Recognition of a bacterial ferredoxin subunit by a nanobody

The surface covered by this nanobody was made of short strands, neighboring loops and the end of the target chain, and it offered leucine side chains, accessible backbone groups and a few charges. The target was the 3-phenylpropionate/cinnamic acid dioxygenase ferredoxin subunit of Advenella kashmirensis, or possibly one domain of it. Every structure and binding outcome described here came from computation rather than experiment.

Target sequence: MLFACIVLPIHAAPLHIQNDVSACAAIQARAVSTQADLVLADIAIDSHKPVGDCGCLSALIQYHSEVSVGGSPQVLQSGLLAVKHSEEKRLVLATEPGLIADSPVSLRFSCAPPL

Starting nanobody: QVQLQESGGGLVQAGGSLRLSCAASGNIFSEDMMGWYRQAPGKEREFVAGIIEDDFISYADSVKGRFTISRDNAKNTVYLQMNSLKPEDTAVYYCAVVPVGPTPRGGFYAYWGQGTQVTVSS

Predicted starting complex, target first:
């Protein structure tokens, strides 16, 4: 019995989640896609207590998308999120696919900086 | 585009209570954080309390159990009930609105009120 060899595109560099607020919120990657030259991540957030209980000095968290270039991390995108109970969010990882190429992408979530 | 007006500050003896109000005008979404910050003389401004929608709330450790934040989204108004006040709570209290969303240049900003003085005497 012969199975057809399907060559899948090597586009799905693993999206690594670094969650510095994991004591308050679970964060999981769902999908990575490209639309209109934006590289997008679908993530699920499940907050079980306020991020202030995890040492945050606000009710917000910050995210950064990063790639490694020559062994050095490069931040591509960042933003602020309201963290609520169970939500799906779509985040921009990069403003063009060439910024990622075949490199692994990290999304780092942390407390929003103080104002 | 967003204007904030605080009220309710004043002089109170230690152990007393005050209620601050902040009315906001302009385009504010329920997902944006409304909050209170304070600045004592010679100190940096610090977070006091923040609320998203009407029930996603964070407090600074120094005020937990004494202060209560609440928000009326229909009136774009945030409140801070301050109980068991201590002299260390003396500061100018600022209302803030912090928009959420992408910050591609790495910075984010808040809209601020002009502040209301709270003075707690011993």
């Amino acid at each position: 019995m012969l199975f057809a060899c399907i060559v899948l595109p090597i586009h799905a560099a693993p999206l690594h989640i670094q969650n510095d607020v994991s004591a308050c919120a679970a964060i999981q990657a769902r999908a990575v896609s490209t639309q209109a030259d934006l590289v997008l991540a679908d993530i699920a957030i499940d907050s079980h207590k306020p991020v202030g209980d995890c040492g945050c000095l606000s009710a917000l968290i910050q995210y950064h998308s990063e790639v490694s270039v020559g062994g050095s991390p490069q931040v591509l995108q960042s933003g602020l999120l309201a963290v609520k109970h169970s939500e799906e969010k779509r985040l921009v990882l990069a403003t063009e696919p060439g910024l990622i190429a075949d490199s692994p992408v990290s999304l780092r979530f942390s407390c929003a900086p103080p104002l | 585009q967003v204007q904030l007006q605080e009220s309710g500050g004043g002089l109170v003896q230690a152990g007393g209570s005050l209620r601050l109000s902040c009315a906001a005008s302009g385009n504010i979404f329920s997902e944006d954080m409304m909050g209170w910050y304070r600045q004592a003389p010679g100190k940096e401004r610090e977070f006091v309390a923040g609320i998203i929608e009407d029930d996603f709330i964070s407090y600074a450790d120094s005020v937990k159990g004494r202060f209560t934040i609440s928000r009326d989204n229909a009136k774009n108004t945030v409140y801070l009930q301050m109980n068991s006040l201590k002299p260390e709570d003396t500061a100018v209290y600022y209302c803030a609105v912090v928009p959420v969303g992408p910050t591609p240049r790495g910075g984010f900003y808040a809209y601020w009120g002009q502040g209301t003085q709270v003075t707690v005497s011993s």

Each step changed the template, meaning the best nanobody design up to that point.

The first step changed serine 58 to aspartate in CDR2 and phenylalanine 108 to leucine in CDR3. The serine had hydrogen-bonded to the backbone of target Gly52 and Ser58, and the phenylalanine had rested on target Leu80, Pro113 and Leu115. Against the template, predicted binding was much weaker. The nanobody shifted, Asp58 bonded to the backbone of target Ala59, and Leu108 found no lasting partner. A charge may have fitted poorly where a hydroxyl had met backbone, although either change could have contributed.

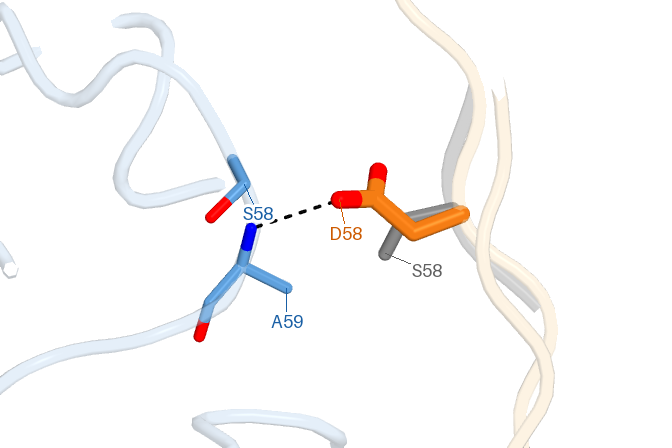
Serine 58 to aspartate beside target Ser58 and Ala59, with the old binder laid onto the new pose, the old side chain gray, the new one orange and target residues blue. These views use one predicted model apiece and draw its polar contacts as dashes; the text counts only contacts that most of the models share.

The next step changed methionine 33 to glutamate in CDR1, where the methionine had lain against target Ser58, Ala59 and Leu60. In this variant, predicted recognition of the target was better, and it became the template. Glu33 kept those contacts and added hydrogen bonds to target Ser58 and the backbone of Ala59, while binder Glu31 gained a salt bridge with target Lys84. Glutamate probably suited the loop because it combined a similar reach with a hydrogen-bonding tip.

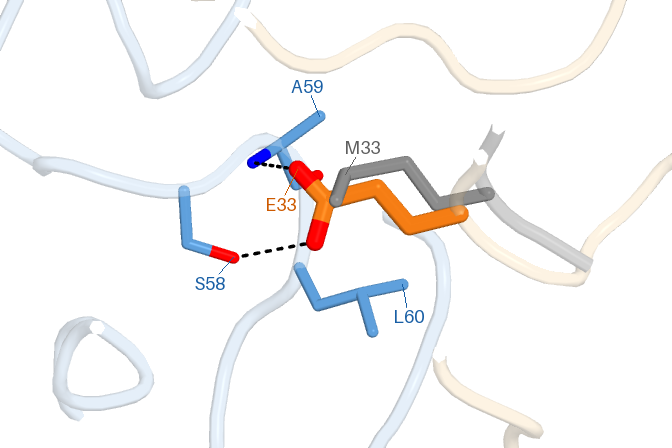
Methionine 33 to glutamate beside target Ser58, Ala59 and Leu60.

In CDR3, valine 98 to leucine was paired with glycine 106 to aspartate. The valine had touched target Leu60 and Leu115, and the glycine had grazed target Gln62 and Ser78. With both applied, binding was expected to weaken greatly. Leu98 kept the same partners, Asp106 had none, and framework Tyr37 lost its hold on target Pro114 and Leu115. The contacts did not reveal which change was responsible.

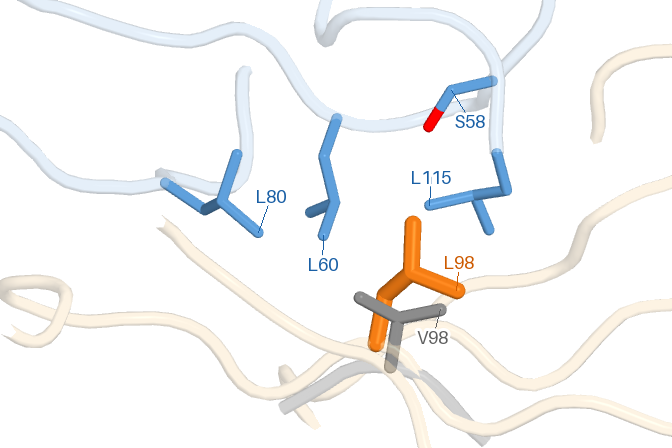
Valine 98 to leucine among target Ser58, Leu60, Leu80 and Leu115.

Phenylalanine 56 to tryptophan in CDR2 came with threonine 103 to tyrosine in CDR3. The phenylalanine had met target Lys84 and His85, and the threonine had hydrogen-bonded to the target strand at Ser78 and Gly79. Relative to the template, computed binding was stronger, and both changes were carried forward. Trp56 also reached target Ser47, Lys49 and Pro50 and bonded to the backbone of Val83. Tyr103 kept the backbone pairing with target Ser78 and covered Gly79 and Leu80. Either larger ring may have helped by burying more surface.

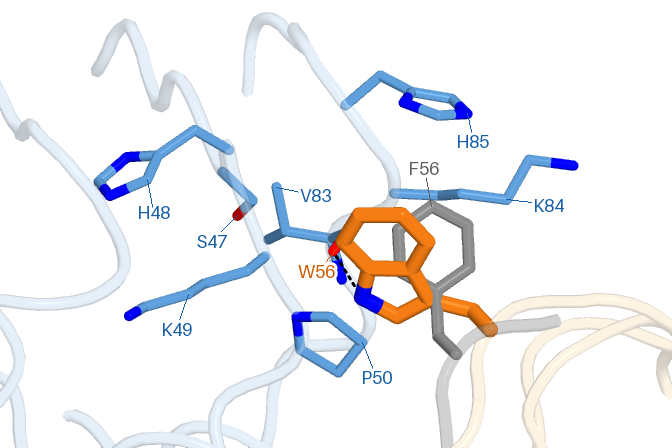
Phenylalanine 56 to tryptophan beside target Ser47 through Pro50 and Val83 through His85.

The following step changed isoleucine 52 to valine and tryptophan 56 back to phenylalanine. The isoleucine had contacted target Ala59, Leu60 and Ala82, while the tryptophan had spanned the target loops bearing Pro50 and Lys84. Modelled recognition was better in this variant, so the template now carried Glu33, Val52 and Tyr103. Val52 stayed on target Ala59 and Leu60, and Phe56 on target Pro50, Lys84 and His85. Binder Glu31 recovered the salt bridge to target Lys84 that it had lost in the previous step. The smaller pair perhaps let neighboring residues settle more comfortably.

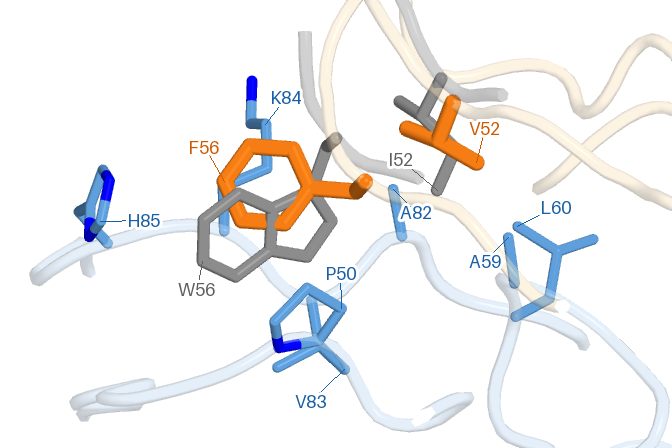
Isoleucine 52 to valine and tryptophan 56 to phenylalanine near target Pro50, Ala59, Leu60 and Ala82 through His85.

Isoleucine 51 to phenylalanine altered a CDR2 residue that had only brushed target Ala59. With this change, the interaction was predicted to weaken sharply. Phe51 made no persistent contact, and binder Glu31 left target Ala82 and Lys84. Since the position offered so little directly, the ring probably acted by disturbing the nanobody's own packing.

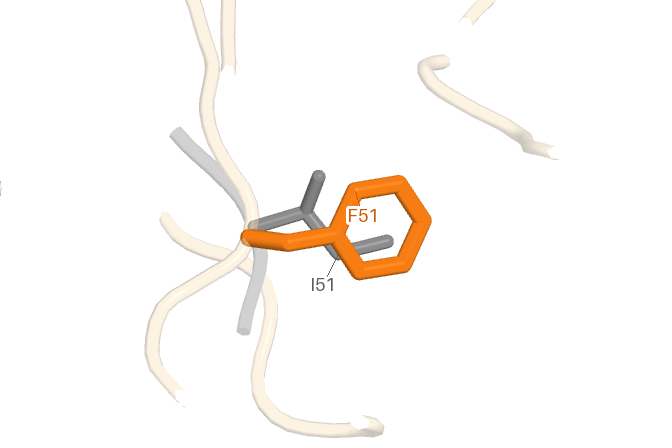
Isoleucine 51 to phenylalanine, with the old binder laid onto the new pose and no target residue near enough to draw.

Phenylalanine 56 to threonine was combined with glycine 101 to histidine. The ring had lain on target Pro50, Lys84 and His85, and the CDR3 glycine had paired its backbone with that of target Leu80. Compared with the template, predicted binding was far weaker. Thr56 hardly reached the target, and His101 lost the backbone bond. Both lost packing and lost strand pairing were plausible causes.

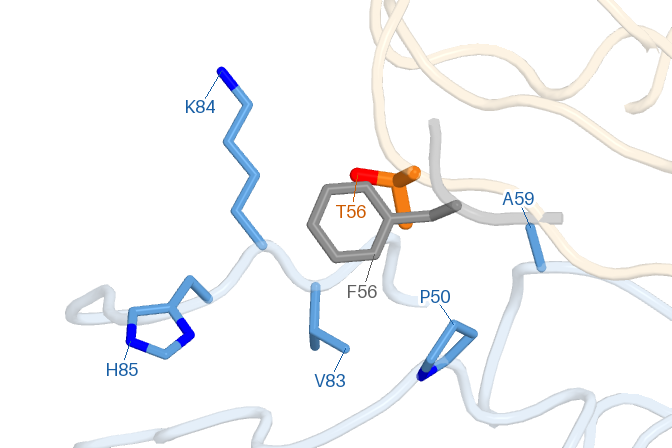
Phenylalanine 56 to threonine near target Pro50, Ala59, Val83, Lys84 and His85.

Another step changed aspartate 55 to isoleucine and phenylalanine 108 to leucine. The CDR2 aspartate had skimmed target Pro50, and the ring had covered target Gln62, Gly79, Leu80 and Pro113. Computed recognition remained about intact, and the template was retained. Ile55 stayed peripheral, while Leu108 settled on target Leu80, Pro113 and Leu115. This tolerance cast suspicion on Asp58 in the first step, although the surrounding sequence had differed.

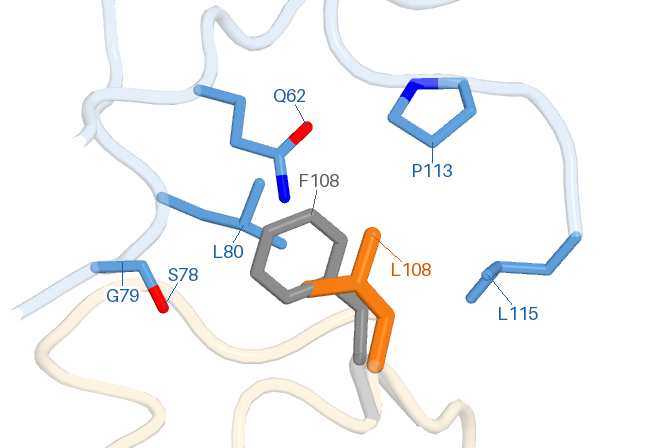
Phenylalanine 108 to leucine near target Gln62, Leu80, Pro113 and Leu115.

Glycine 50 to isoleucine in CDR2 accompanied phenylalanine 108 to tryptophan. The glycine had just reached target Ala59, and the phenylalanine had occupied the patch around target Leu80 and Pro113. With these applied, binding was expected to weaken substantially. Ile50 pressed on target Ser58 and Ala59, and Trp108 met target Leu80, Pro113 and Leu115. Binder Glu33 lost its packing against target Ala59, and Glu31 its salt bridge, suggesting that added bulk at either site displaced existing contacts.

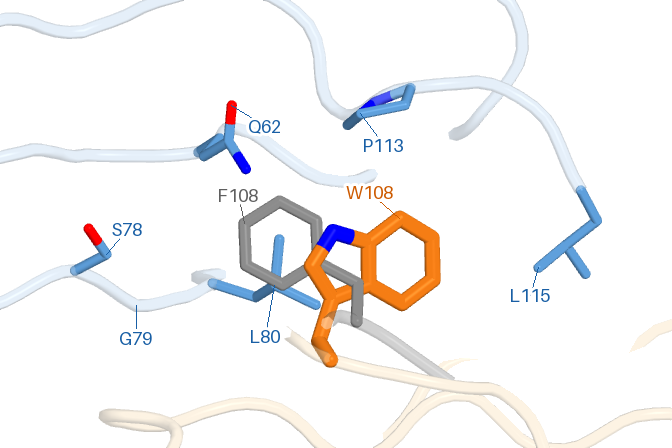
Phenylalanine 108 to tryptophan near target Gln62, Leu80, Pro113 and Leu115.

Glutamate 31 to phenylalanine replaced a CDR1 residue that had leaned on target Ala82 and formed a salt bridge with Lys84. Against the template, modelled binding was weaker. Phe31 only glanced off target Leu60 and Ala82. The likely cost was the charge pair, for which the ring supplied little packing in exchange.

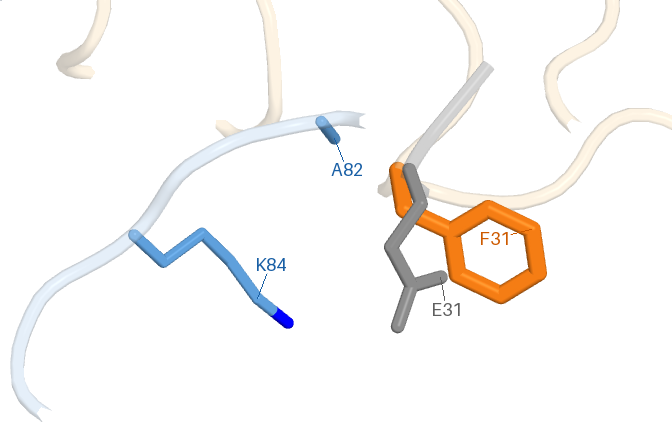
Glutamate 31 to phenylalanine beside target Ala82 and Lys84.

Phenylalanine 108 to proline replaced the aromatic side chain over target Gln62, Gly79, Leu80 and Pro113. In this variant, predicted recognition was essentially intact, and the template stayed. Pro108 touched target Leu80, Pro113 and Leu115, as leucine had, and binder Tyr103 gained a hydrogen bond to target Gln62. The patch apparently accepted a smaller nonpolar residue as readily as phenylalanine.

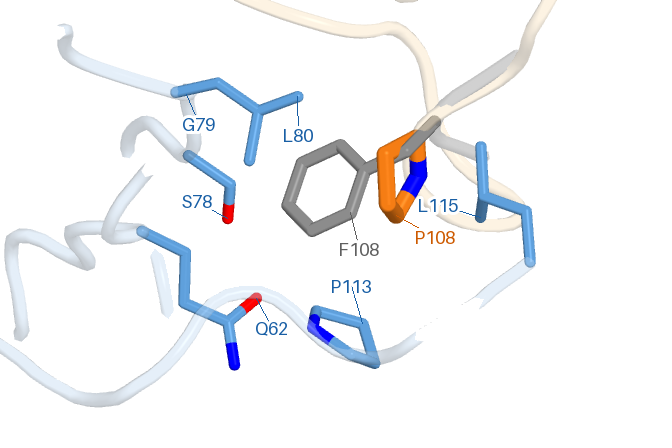
Phenylalanine 108 to proline near target Gln62, Leu80, Pro113 and Leu115.

Glutamate 33 to methionine was then joined with tyrosine 103 to valine. The glutamate had bonded to the backbone of target Ala59, and the tyrosine had paired with target Ser78 while covering Gly79 and Leu80. With both applied, the interaction was predicted to weaken greatly. Met33 packed against its loop without a hydrogen bond, and Val103 kept the backbone pairing but fell short of target Leu80. Either loss could have mattered.

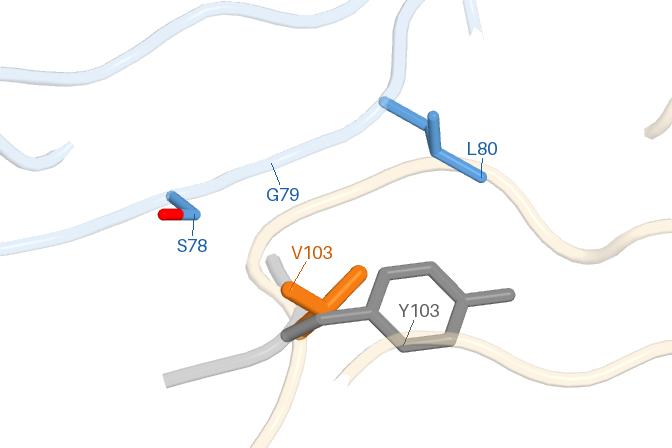
Tyrosine 103 to valine beside target Ser78, Gly79 and Leu80.

Serine 58 to glutamine came with proline 102 to threonine. In this template the serine had bonded to the backbone of target Cys56 and Ser58, while the CDR3 proline had lightly touched target Tyr63, Ser78 and Gly79. Computed binding was much weaker than the template's. Gln58 bonded to the backbone of target Gly52 instead, and Thr102 remained marginal. Glutamine may have been too long for the serine's bonds, or removing proline may have loosened CDR3.

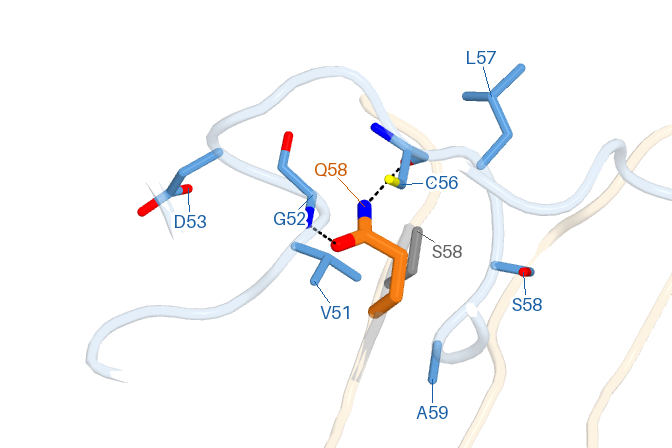
Serine 58 to glutamine beside target Gly52 and Cys56 through Ala59.

Glutamate 33 to methionine and valine 52 to isoleucine restored starting residues at positions that had both rested on target Ala59 and Leu60. Modelled recognition was far poorer in this variant. Met33 lacked the bond to the backbone of target Ala59, and Ile52 traded target Leu60 for Ala82. Only Tyr103 now differed from the start, so the tyrosine alone evidently could not account for the template's advantage.

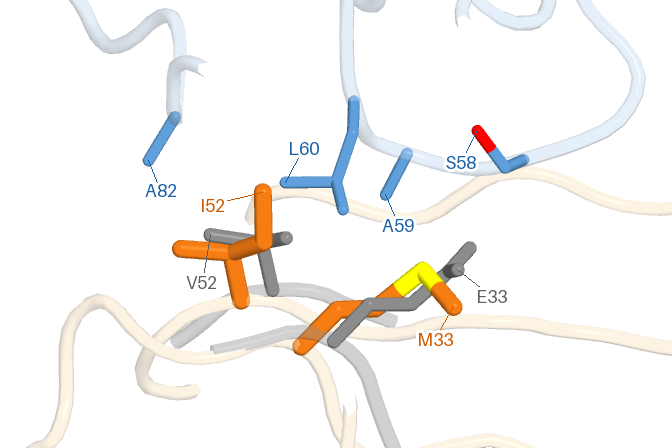
Glutamate 33 to methionine and valine 52 to isoleucine near target Ser58, Ala59, Leu60 and Ala82.

Phenylalanine 56 to leucine and serine 58 to leucine replaced, respectively, the ring on target Pro50, Lys84 and His85 and the hydroxyl bonded to the target's loop backbone. With these applied, binding was expected to weaken severely. Leu56 retained only target Lys84, and Leu58 touched target Gly52, Leu57 and Ser58 without hydrogen bonding. Aliphatic bulk seemed a poor substitute for the ring, the hydroxyl or both.

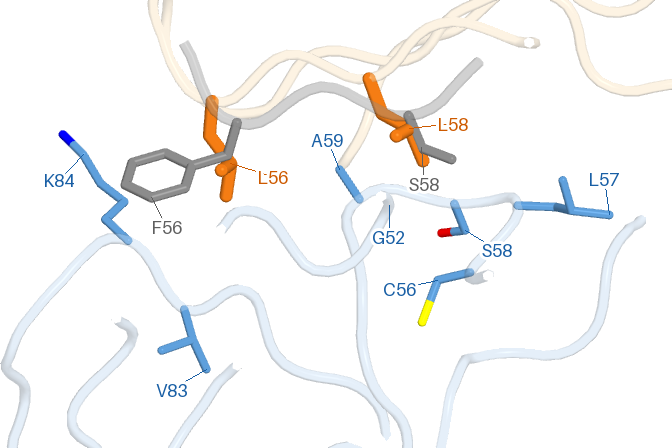
Phenylalanine 56 to leucine and serine 58 to leucine near target Gly52, Cys56 through Ala59, Val83 and Lys84.

Valine 98 to arginine was paired with tyrosine 103 to serine. The valine had contacted target Leu60 and Leu115, and the tyrosine had lain along target Ser78 through Leu80. Predicted binding was roughly equivalent to that of the template, which was kept. Arg98 packed against target Leu60, Leu80 and Leu115 and bonded to the backbone of Pro113. Ser103 preserved the bonds to target Ser78 but lost the ring's packing. The arginine may have compensated, or the ring may have been dispensable.

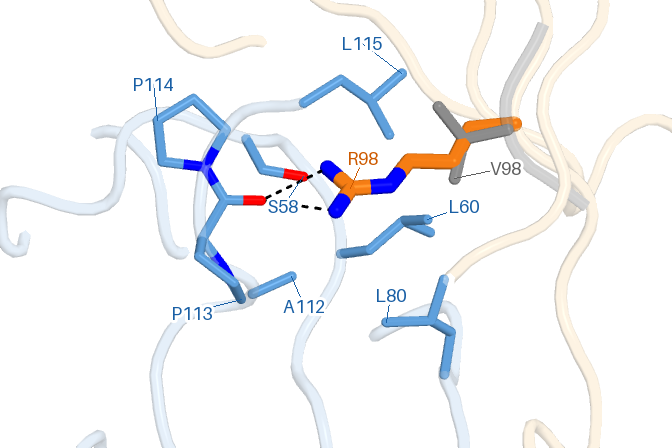
Valine 98 to arginine among target Leu60, Leu80, Pro113 and Leu115.

Glutamate 33 to methionine was also combined with isoleucine 57 to methionine. The glutamate had held the backbone of target Ala59, and the CDR2 isoleucine had grazed target Pro50 and Gly52. In this variant, computed recognition was poorer. Met57 stayed at the margin, and Met33 again packed without a hydrogen bond. This agreed with the earlier isolated change at position 33, although Met57 could have contributed.

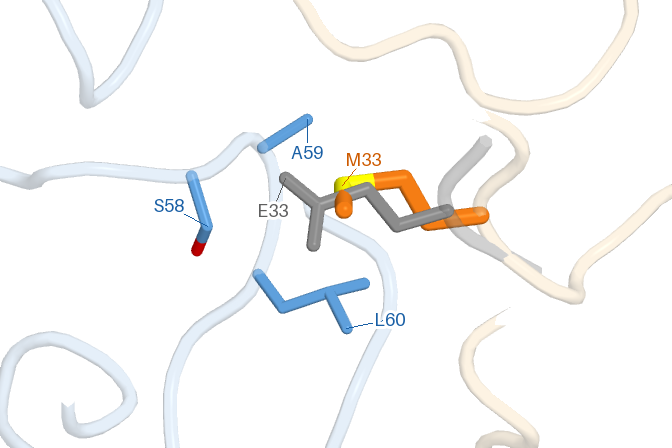
Glutamate 33 to methionine beside target Ser58, Ala59 and Leu60.

The best design overall was the template from the fifth step, carrying methionine 33 to glutamate, isoleucine 52 to valine and threonine 103 to tyrosine. Its predicted binding was far better than that of the starting nanobody, and its interface was modelled with confidence.

Final nanobody: QVQLQESGGGLVQAGGSLRLSCAASGNIFSEDEMGWYRQAPGKEREFVAGIVEDDFISYADSVKGRFTISRDNAKNTVYLQMNSLKPEDTAVYYCAVVPVGPYPRGGFYAYWGQGTQVTVSS

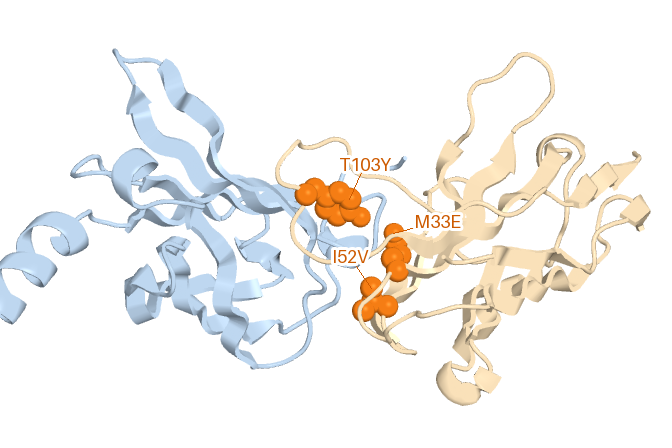
The whole final complex, with the target pale blue, the binder pale orange and side chains that differ from the start as orange spheres.

Along the target loop from Cys56 to Leu60, the predictions favored hydrogen bonds to backbone, supplied by glutamate at binder position 33 and a small serine at 58, with compact residues nearby at 50 and 52. Around target Lys84 they favored an acidic side chain at binder position 31, alongside Glu53, and an aromatic ring at 56. Of these preferences, only those at 31 and 33 were isolated by single changes.

On the target strand from Ser78 to Leu80, the favored designs kept backbone pairing through binder Gly101 and residue 103, while framework Tyr37, Phe47 and Trp112 covered the end of the target chain. Binder position 108 accepted phenylalanine, leucine or proline, and arginine at 98 with serine at 103 matched valine with tyrosine. The predictions argued against phenylalanine at binder positions 31 and 51 and methionine at 33 and, less certainly because the changes came in pairs, against replacing Gly50 or Gly101, removing the ring at 56, or putting a larger or charged residue at 58.